The target is a MaoC/PaaZ C-terminal domain-containing protein from Bacillales, possibly one domain of a longer chain. Its site combines a strand, helical surface and nearby loops, mixing greasy side chains with acidic ones. The binder is a nanobody, numbered sequentially along its chain. All structures and binding effects here were computed, not observed.

Target sequence: MKFNEFEVGDTFLMAPYTVTKEEIIEFAEKYDPQHMHLDEEKAENGPYGGLIASGLHSLAGVWSKWVALDIVGEDAIGGAGIERLNWLLPVKPDDQLTGEFKITKKRKLSDGVRGLITIDAKVHNQNGKEVMEFTLKAIVRA

Starting nanobody: EVQLVESGGGVVQPGGSLRLSCVASRIKSSKLLIAWYRQTPGNQRDWLATITIRGKILYADSVKGRFTVSRDNAKNTVYLQMNSLRPEDTALYYCRDQITGYWGQGTLVTVSS

Folding the sequences together gives this model.
Amino acid sequence: MKFNEFEVGDTFLMAPYTVTKEEIIEFAEKYDPQHMHLDEEKAENGPYGGLIASGLHSLAGVWSKWVALDIVGEDAIGGAGIERLNWLLPVKPDDQLTGEFKITKKRKLSDGVRGLITIDAKVHNQNGKEVMEFTLKAIVRA
Amino acid sequence: EVQLVESGGGVVQPGGSLRLSCVASRIKSSKLLIAWYRQTPGNQRDWLATITIRGKILYADSVKGRFTVSRDNAKNTVYLQMNSLRPEDTALYYCRDQITGYWGQGTLVTVSS
Repeated sequence: MKFNEFEVGDTFLMAPYTVTKEEIIEFAEKYDPQHMHLDEEKAENGPYGGLIASGLHSLAGVWSKWVALDIVGEDAIGGAGIERLNWLLPVKPDDQLTGEFKITKKRKLSDGVRGLITIDAKVHNQNGKEVMEFTLKAIVRA
Repeated sequence: EVQLVESGGGVVQPGGSLRLSCVASRIKSSKLLIAWYRQTPGNQRDWLATITIRGKILYADSVKGRFTVSRDNAKNTVYLQMNSLRPEDTALYYCRDQITGYWGQGTLVTVSS
């Protein structure tokens, strides 16, 4: 979709993302090697009662499901930032994440050929509890 | 308001095929972002597939290779072709508008010998 095809209030639902234990460990070995993400015994005896995903993993996984929707597609110019990233609940092995991406602002840039889209994301687990939220700013071809 | 109407459900033997239809009303074809789900009694609705606005199709691993999705933009209709049906495919099948969140009424598929 080009900049002018978005309407404030448009909401896009991602395909569900199931977070596997194997993925939790794989991501953490590379990018967040803390014991609550790698060591099942230590994590079981820790404050969460088991292994949990890195918050950075949850962000990257959900982002990949937004990209897979192919809403902006080839009209994407780039990202302008992520704001108000909050991790509200732990993500556990086999949790299924669903996400809502709502257009909250749109503003044409001064060059007249690009636009800025502000997207609020809210992510829930299989029990309907919000686990993460963030605001994404994207630059889109007009 | 957005309306979605599923059809094509019925009773079929194991190994058989069915084609489900989802007719969308009051949705521009340029904003047709539709997903298929199914539900068995006592369980949550399971996501099966999504067709994107640009026509890319995302499948759940459980149905990949057996189910295919297509669409006819002129009719604002999304199809679910189900092949090699098994008894565990018995469920209510729903389409959902992934922009508004509206559900169709569902169509029942029963796979039994």

Round one swapped K31->R in the nanobody's CDR1 and G101->R in CDR3. K31 had formed salt bridges with the target's E7 and D10, while G101 grazed its L13. Predicted engagement improved, and both swaps were kept. R31 bridged to D10 and hydrogen-bonded to the target's E5 backbone, while R101 lay against L13 and paired with the target's E100. Arginine suits such acidic surroundings, though either swap could have driven the gain.

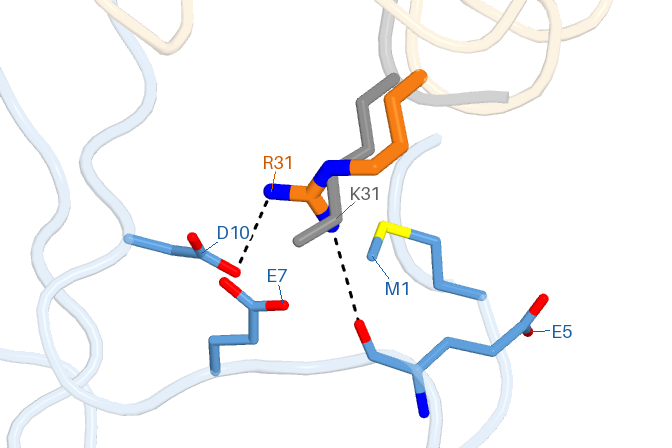
K31->R near target M1, E5, E7 and D10, with the old side chain gray, the new one orange and the target blue. Throughout, dashed lines are the polar contacts of just the one model drawn; the text follows the consensus of the predictions, so the two can differ.

Round two tried R31->Y and I99->Q, changing the partner of target E5 and D10 and a CDR3 residue resting on target F12. The modelled variant engaged about as strongly as the best design so far, which stayed in place. Y31 lay against target M1, Q99 still met F12, and the binder's I53 reached target I71, while its R54 lost a salt bridge to target D70. New packing may have offset the lost charge pairs.

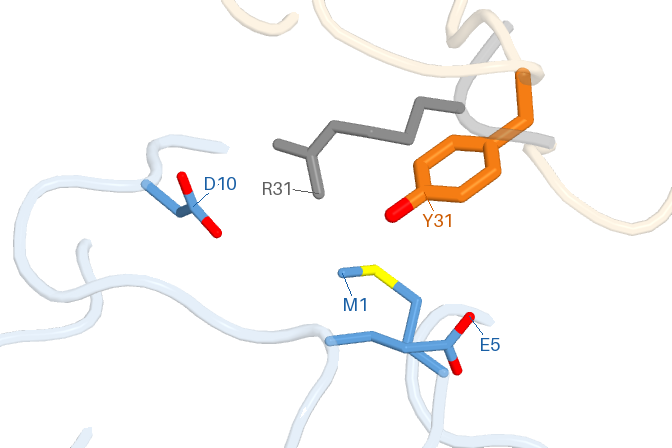
R31->Y near target M1, E5 and D10.

Round three combined L33->Q in CDR1 with T52->I and L58->F in CDR2. L33 and T52 had rested on the target's L69, and L58 on its A68. Predicted affinity was far lower, and no reliable binding arrangement emerged. Added polarity or bulk may have disturbed the fit against this greasy helical patch.

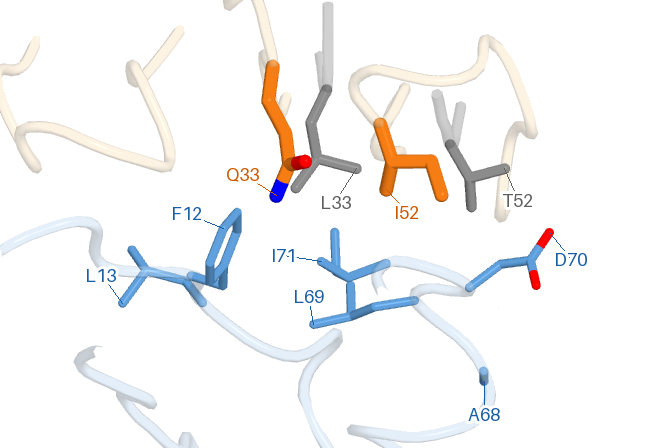
T52->I and L33->Q near target A68, L69, D70 and I71.

Round four paired L33->F, at the contact with target L69, with Q98->R in CDR3. Q98 had leaned on the target's L13 and made a backbone-to-backbone hydrogen bond with it. This variant was predicted to be a much weaker binder. The model could not place it confidently, so crowding by the larger side chains is only a guess.

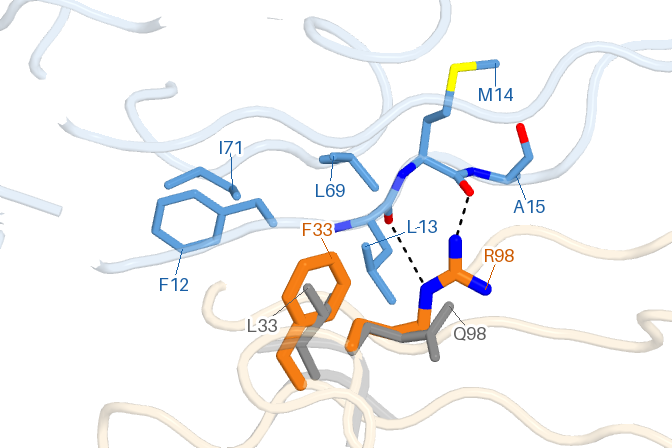
Q98->R and L33->F near target F12, L13, M14 and L69.

Round five made R31->H, K56->V and I99->A. R31 had held target E5 and D10, K56 in CDR2 had brushed D70, and I99 had covered F12. The calculations suggested far poorer binding, with no dependable docked structure. Giving up two positive charges near acids while trimming a greasy contact may have been too much at once.

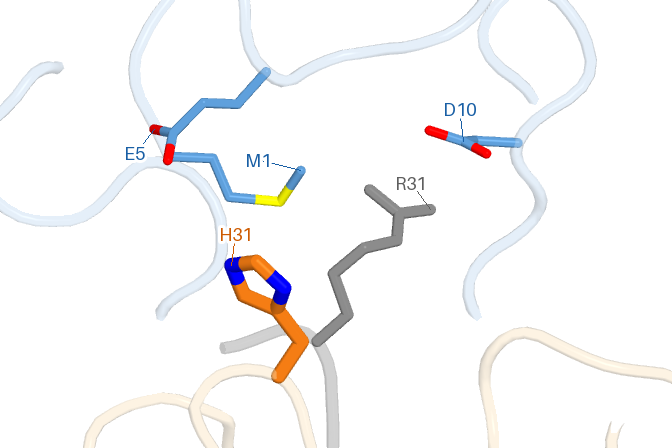
R31->H, overlaid on the earlier design's pose, near target M1, E5 and D10.

Round six tried R31->N and Q98->L, altering the contacts with target E5 and D10 and with L13. These seemed to leave predicted affinity much lower. L98 preserved both the backbone bond and the packing on L13, but N31 only skimmed target M1. Losing arginine's bonds without the packing that tyrosine had supplied is a plausible cause, though L98 may have contributed.

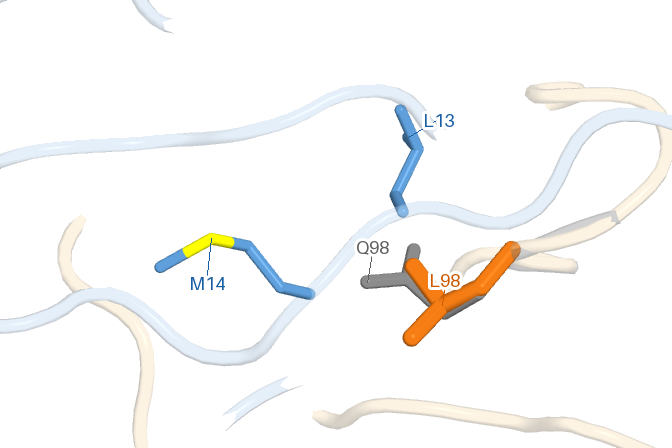
Q98->L near target L13 and M14.

Round seven brought K56->T, L58->T and I99->V, at residues that had grazed target D70 and sat against A68 and F12, respectively. Predicted engagement fell sharply. T56 still brushed D70 and V99 still met F12, but T58 left A68 and only just reached target A15. Threonine may have been too short and polar to stand in for that leucine.

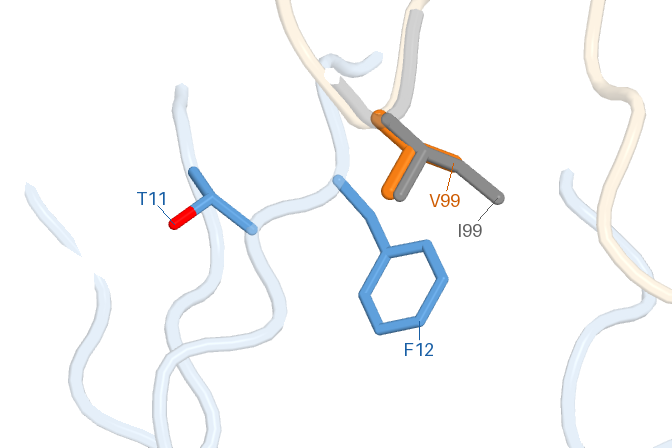
I99->V near target T11 and F12.

Round eight swapped T52->K and L58->A, the CDR2 residues resting on target L69 and A68. In the model, the variant engaged far less strongly than the best design so far and found no convincing position. A charge beside L69 and a shortened side chain over A68 could each have spoiled the hydrophobic fit.

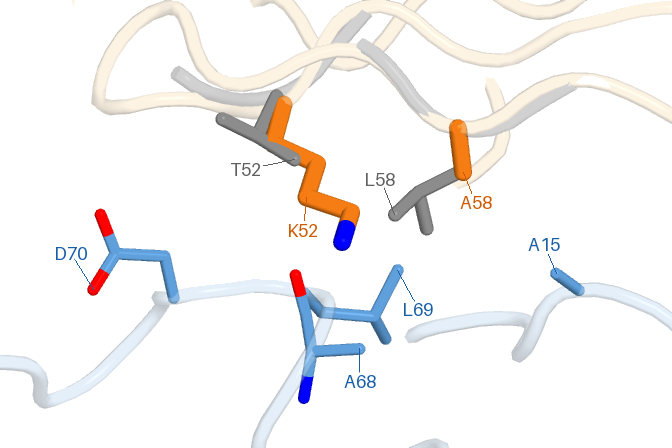
T52->K and L58->A, overlaid on the earlier design's pose, near target A15, A68, L69 and D70.

Round nine combined T52->V, Q98->T and R101->K. T52 had touched target L69, Q98 and R101 had flanked L13, and R101 had paired with E100. Computed affinity was much lower. V52 kept L69, K101 kept its predecessor's partners and added target T11, and the binder's I53 reached target M1. T98, however, lost the backbone bond and merely skimmed the strand, which may have outweighed those additions.

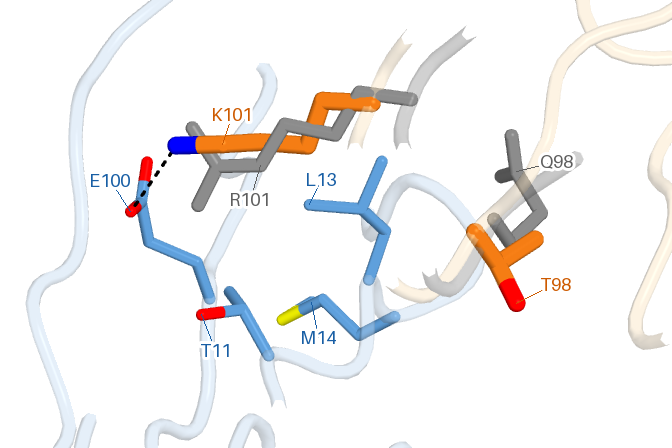
R101->K and Q98->T near target T11, L13, M14 and E100.

Round ten tried L33->T and K56->S, replacing a firm contact with target L69 and a glancing one with D70. The result was a far weaker predicted binder, with no trustworthy placement. As with glutamine earlier, a polar residue at binder position 33 may have suited its greasy neighbors poorly, although K56's charge went too.

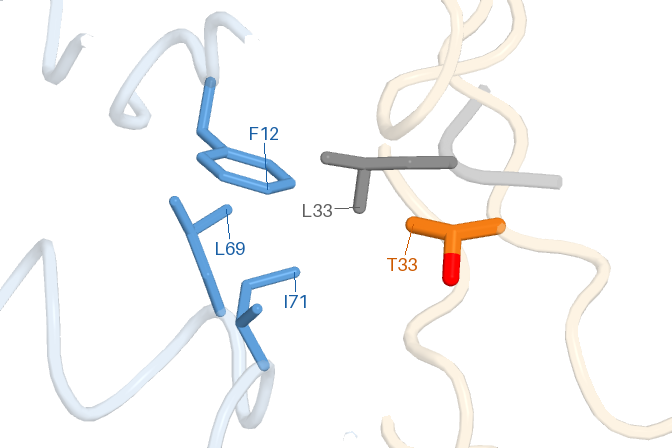
L33->T near target F12, L69 and I71.

Round eleven made R54->N and I57->T in CDR2. R54 had lain against target D70 in a salt bridge, while I57 had no steady contact. Modelling suggested better binding, and both swaps were carried forward. N54 hydrogen-bonded to D70 and its backbone, and the binder's K56 took over the salt bridge. The compact amide may have let the two residues share that acid, though T57, still without a steady contact, could have helped indirectly.

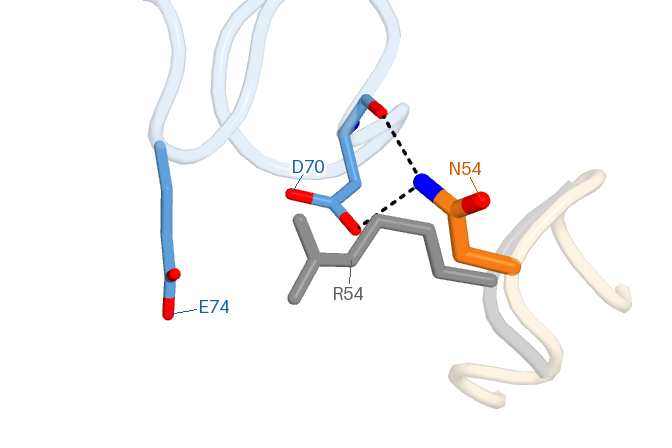
R54->N near target D70 and E74.

Round twelve paired R31->K with N54->L. R31 had been bridging to target D10, and N54 bonding to D70. The pair appeared to leave predicted affinity far lower. K31 kept the D10 bridge and also engaged target M1 and the E5 backbone, whereas L54 scarcely reached D70. Leucine's side chain cannot hydrogen-bond, making it the likelier culprit.

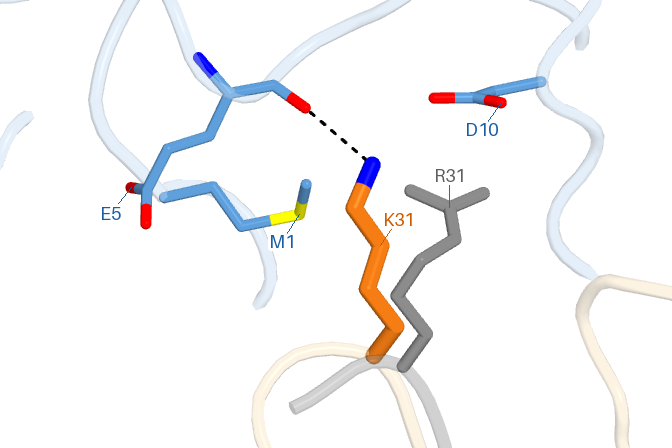
R31->K near target M1, E5 and D10.

Round thirteen tried Q98->R and R101->V, changing both residues that lay against target L13, one of which also paired with E100. Modelled engagement was greatly reduced, and the complex had no reliable arrangement. Arginine at binder position 98 had now accompanied that result twice, though never as the only swap.

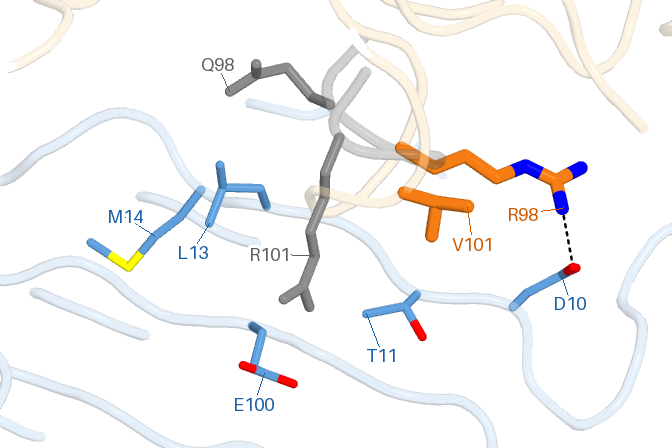
Q98->R and R101->V near target T11, L13, M14 and E100.

Round fourteen combined L33->M, I99->T and R101->G. L33 had rested on target L69, I99 on F12, and R101 on L13 while bridging to E100. The variant was predicted to engage more strongly, and all three swaps were kept. M33 shifted onto F12 alongside T99, G101 only grazed L13, and the framework's Q44 regained a starting hydrogen bond to the backbone of target Q126. Flexible methionine may have fitted the aromatic ring well. Still, the E100 bridge, K56's bridge to D70 and one of N54's bonds disappeared, so the contacts only partly explain the gain.

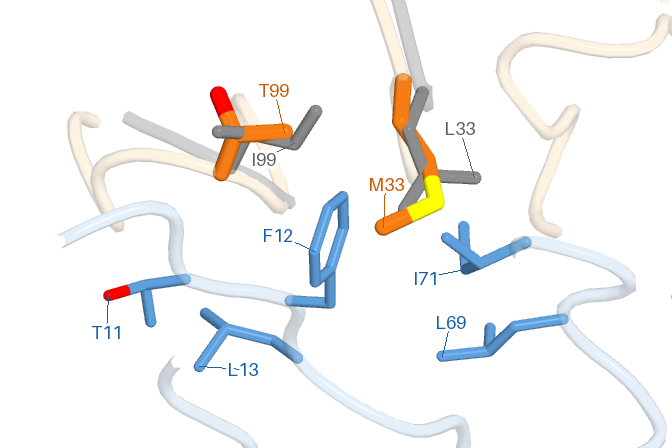
L33->M and I99->T near target F12, L13, L69 and I71.

Round fifteen made R31->H, N54->V and L58->F, at residues that had held target E5 and D10, the D70 backbone, and A68. Against the best design so far, predicted affinity was far lower, with no credible binding position. Weakening two polar anchors while adding bulk over A68 could account for that.

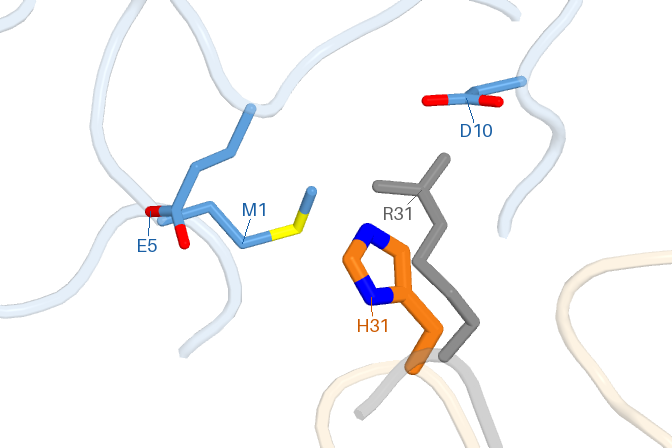
R31->H near target M1, E5 and D10.

The overall best came from round fourteen. It carried K31->R, L33->M, R54->N, I57->T and I99->T, with position 101 back at glycine. It was predicted to bind far better than the start, through a confidently modelled interface.

Final nanobody: EVQLVESGGGVVQPGGSLRLSCVASRIKSSRLMIAWYRQTPGNQRDWLATITINGKTLYADSVKGRFTVSRDNAKNTVYLQMNSLRPEDTALYYCRDQTTGYWGQGTLVTVSS

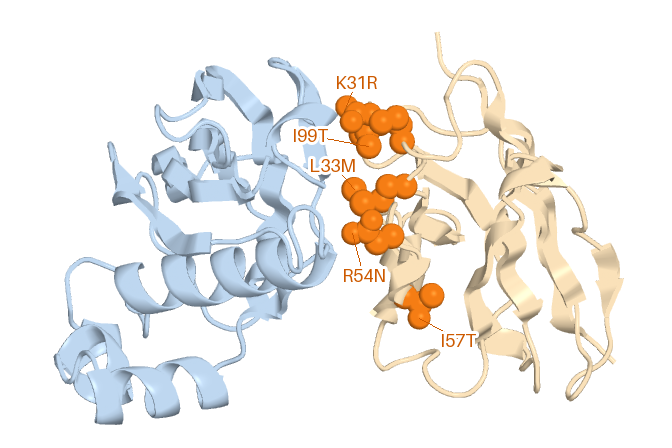
The final complex, with the target pale blue, the binder pale orange and side chains that differ from the start as orange spheres.

Because swaps always came in groups, lessons about single positions are tentative. At the acidic parts of this target, the predictions favor arginine at binder position 31 for target D10 and the E5 backbone, and asparagine at 54 with lysine at 56 for target D70. For the greasy parts, they favor the binder's M33 and T99 against target F12, T52 against L69, and L58 against A68. Binder Q98 held target L13 through packing and a backbone bond, while framework W47 covered target A15 and P16 and Q44 reached Q126. A salt bridge from binder position 101 was dispensable.

On the binder, the predictions argue against histidine or asparagine at 31, polar or aromatic residues at 33, and greasy ones at 54. They also favor leaving T52, K56, L58 and Q98 alone, since every variant that changed one of them was predicted to bind far worse.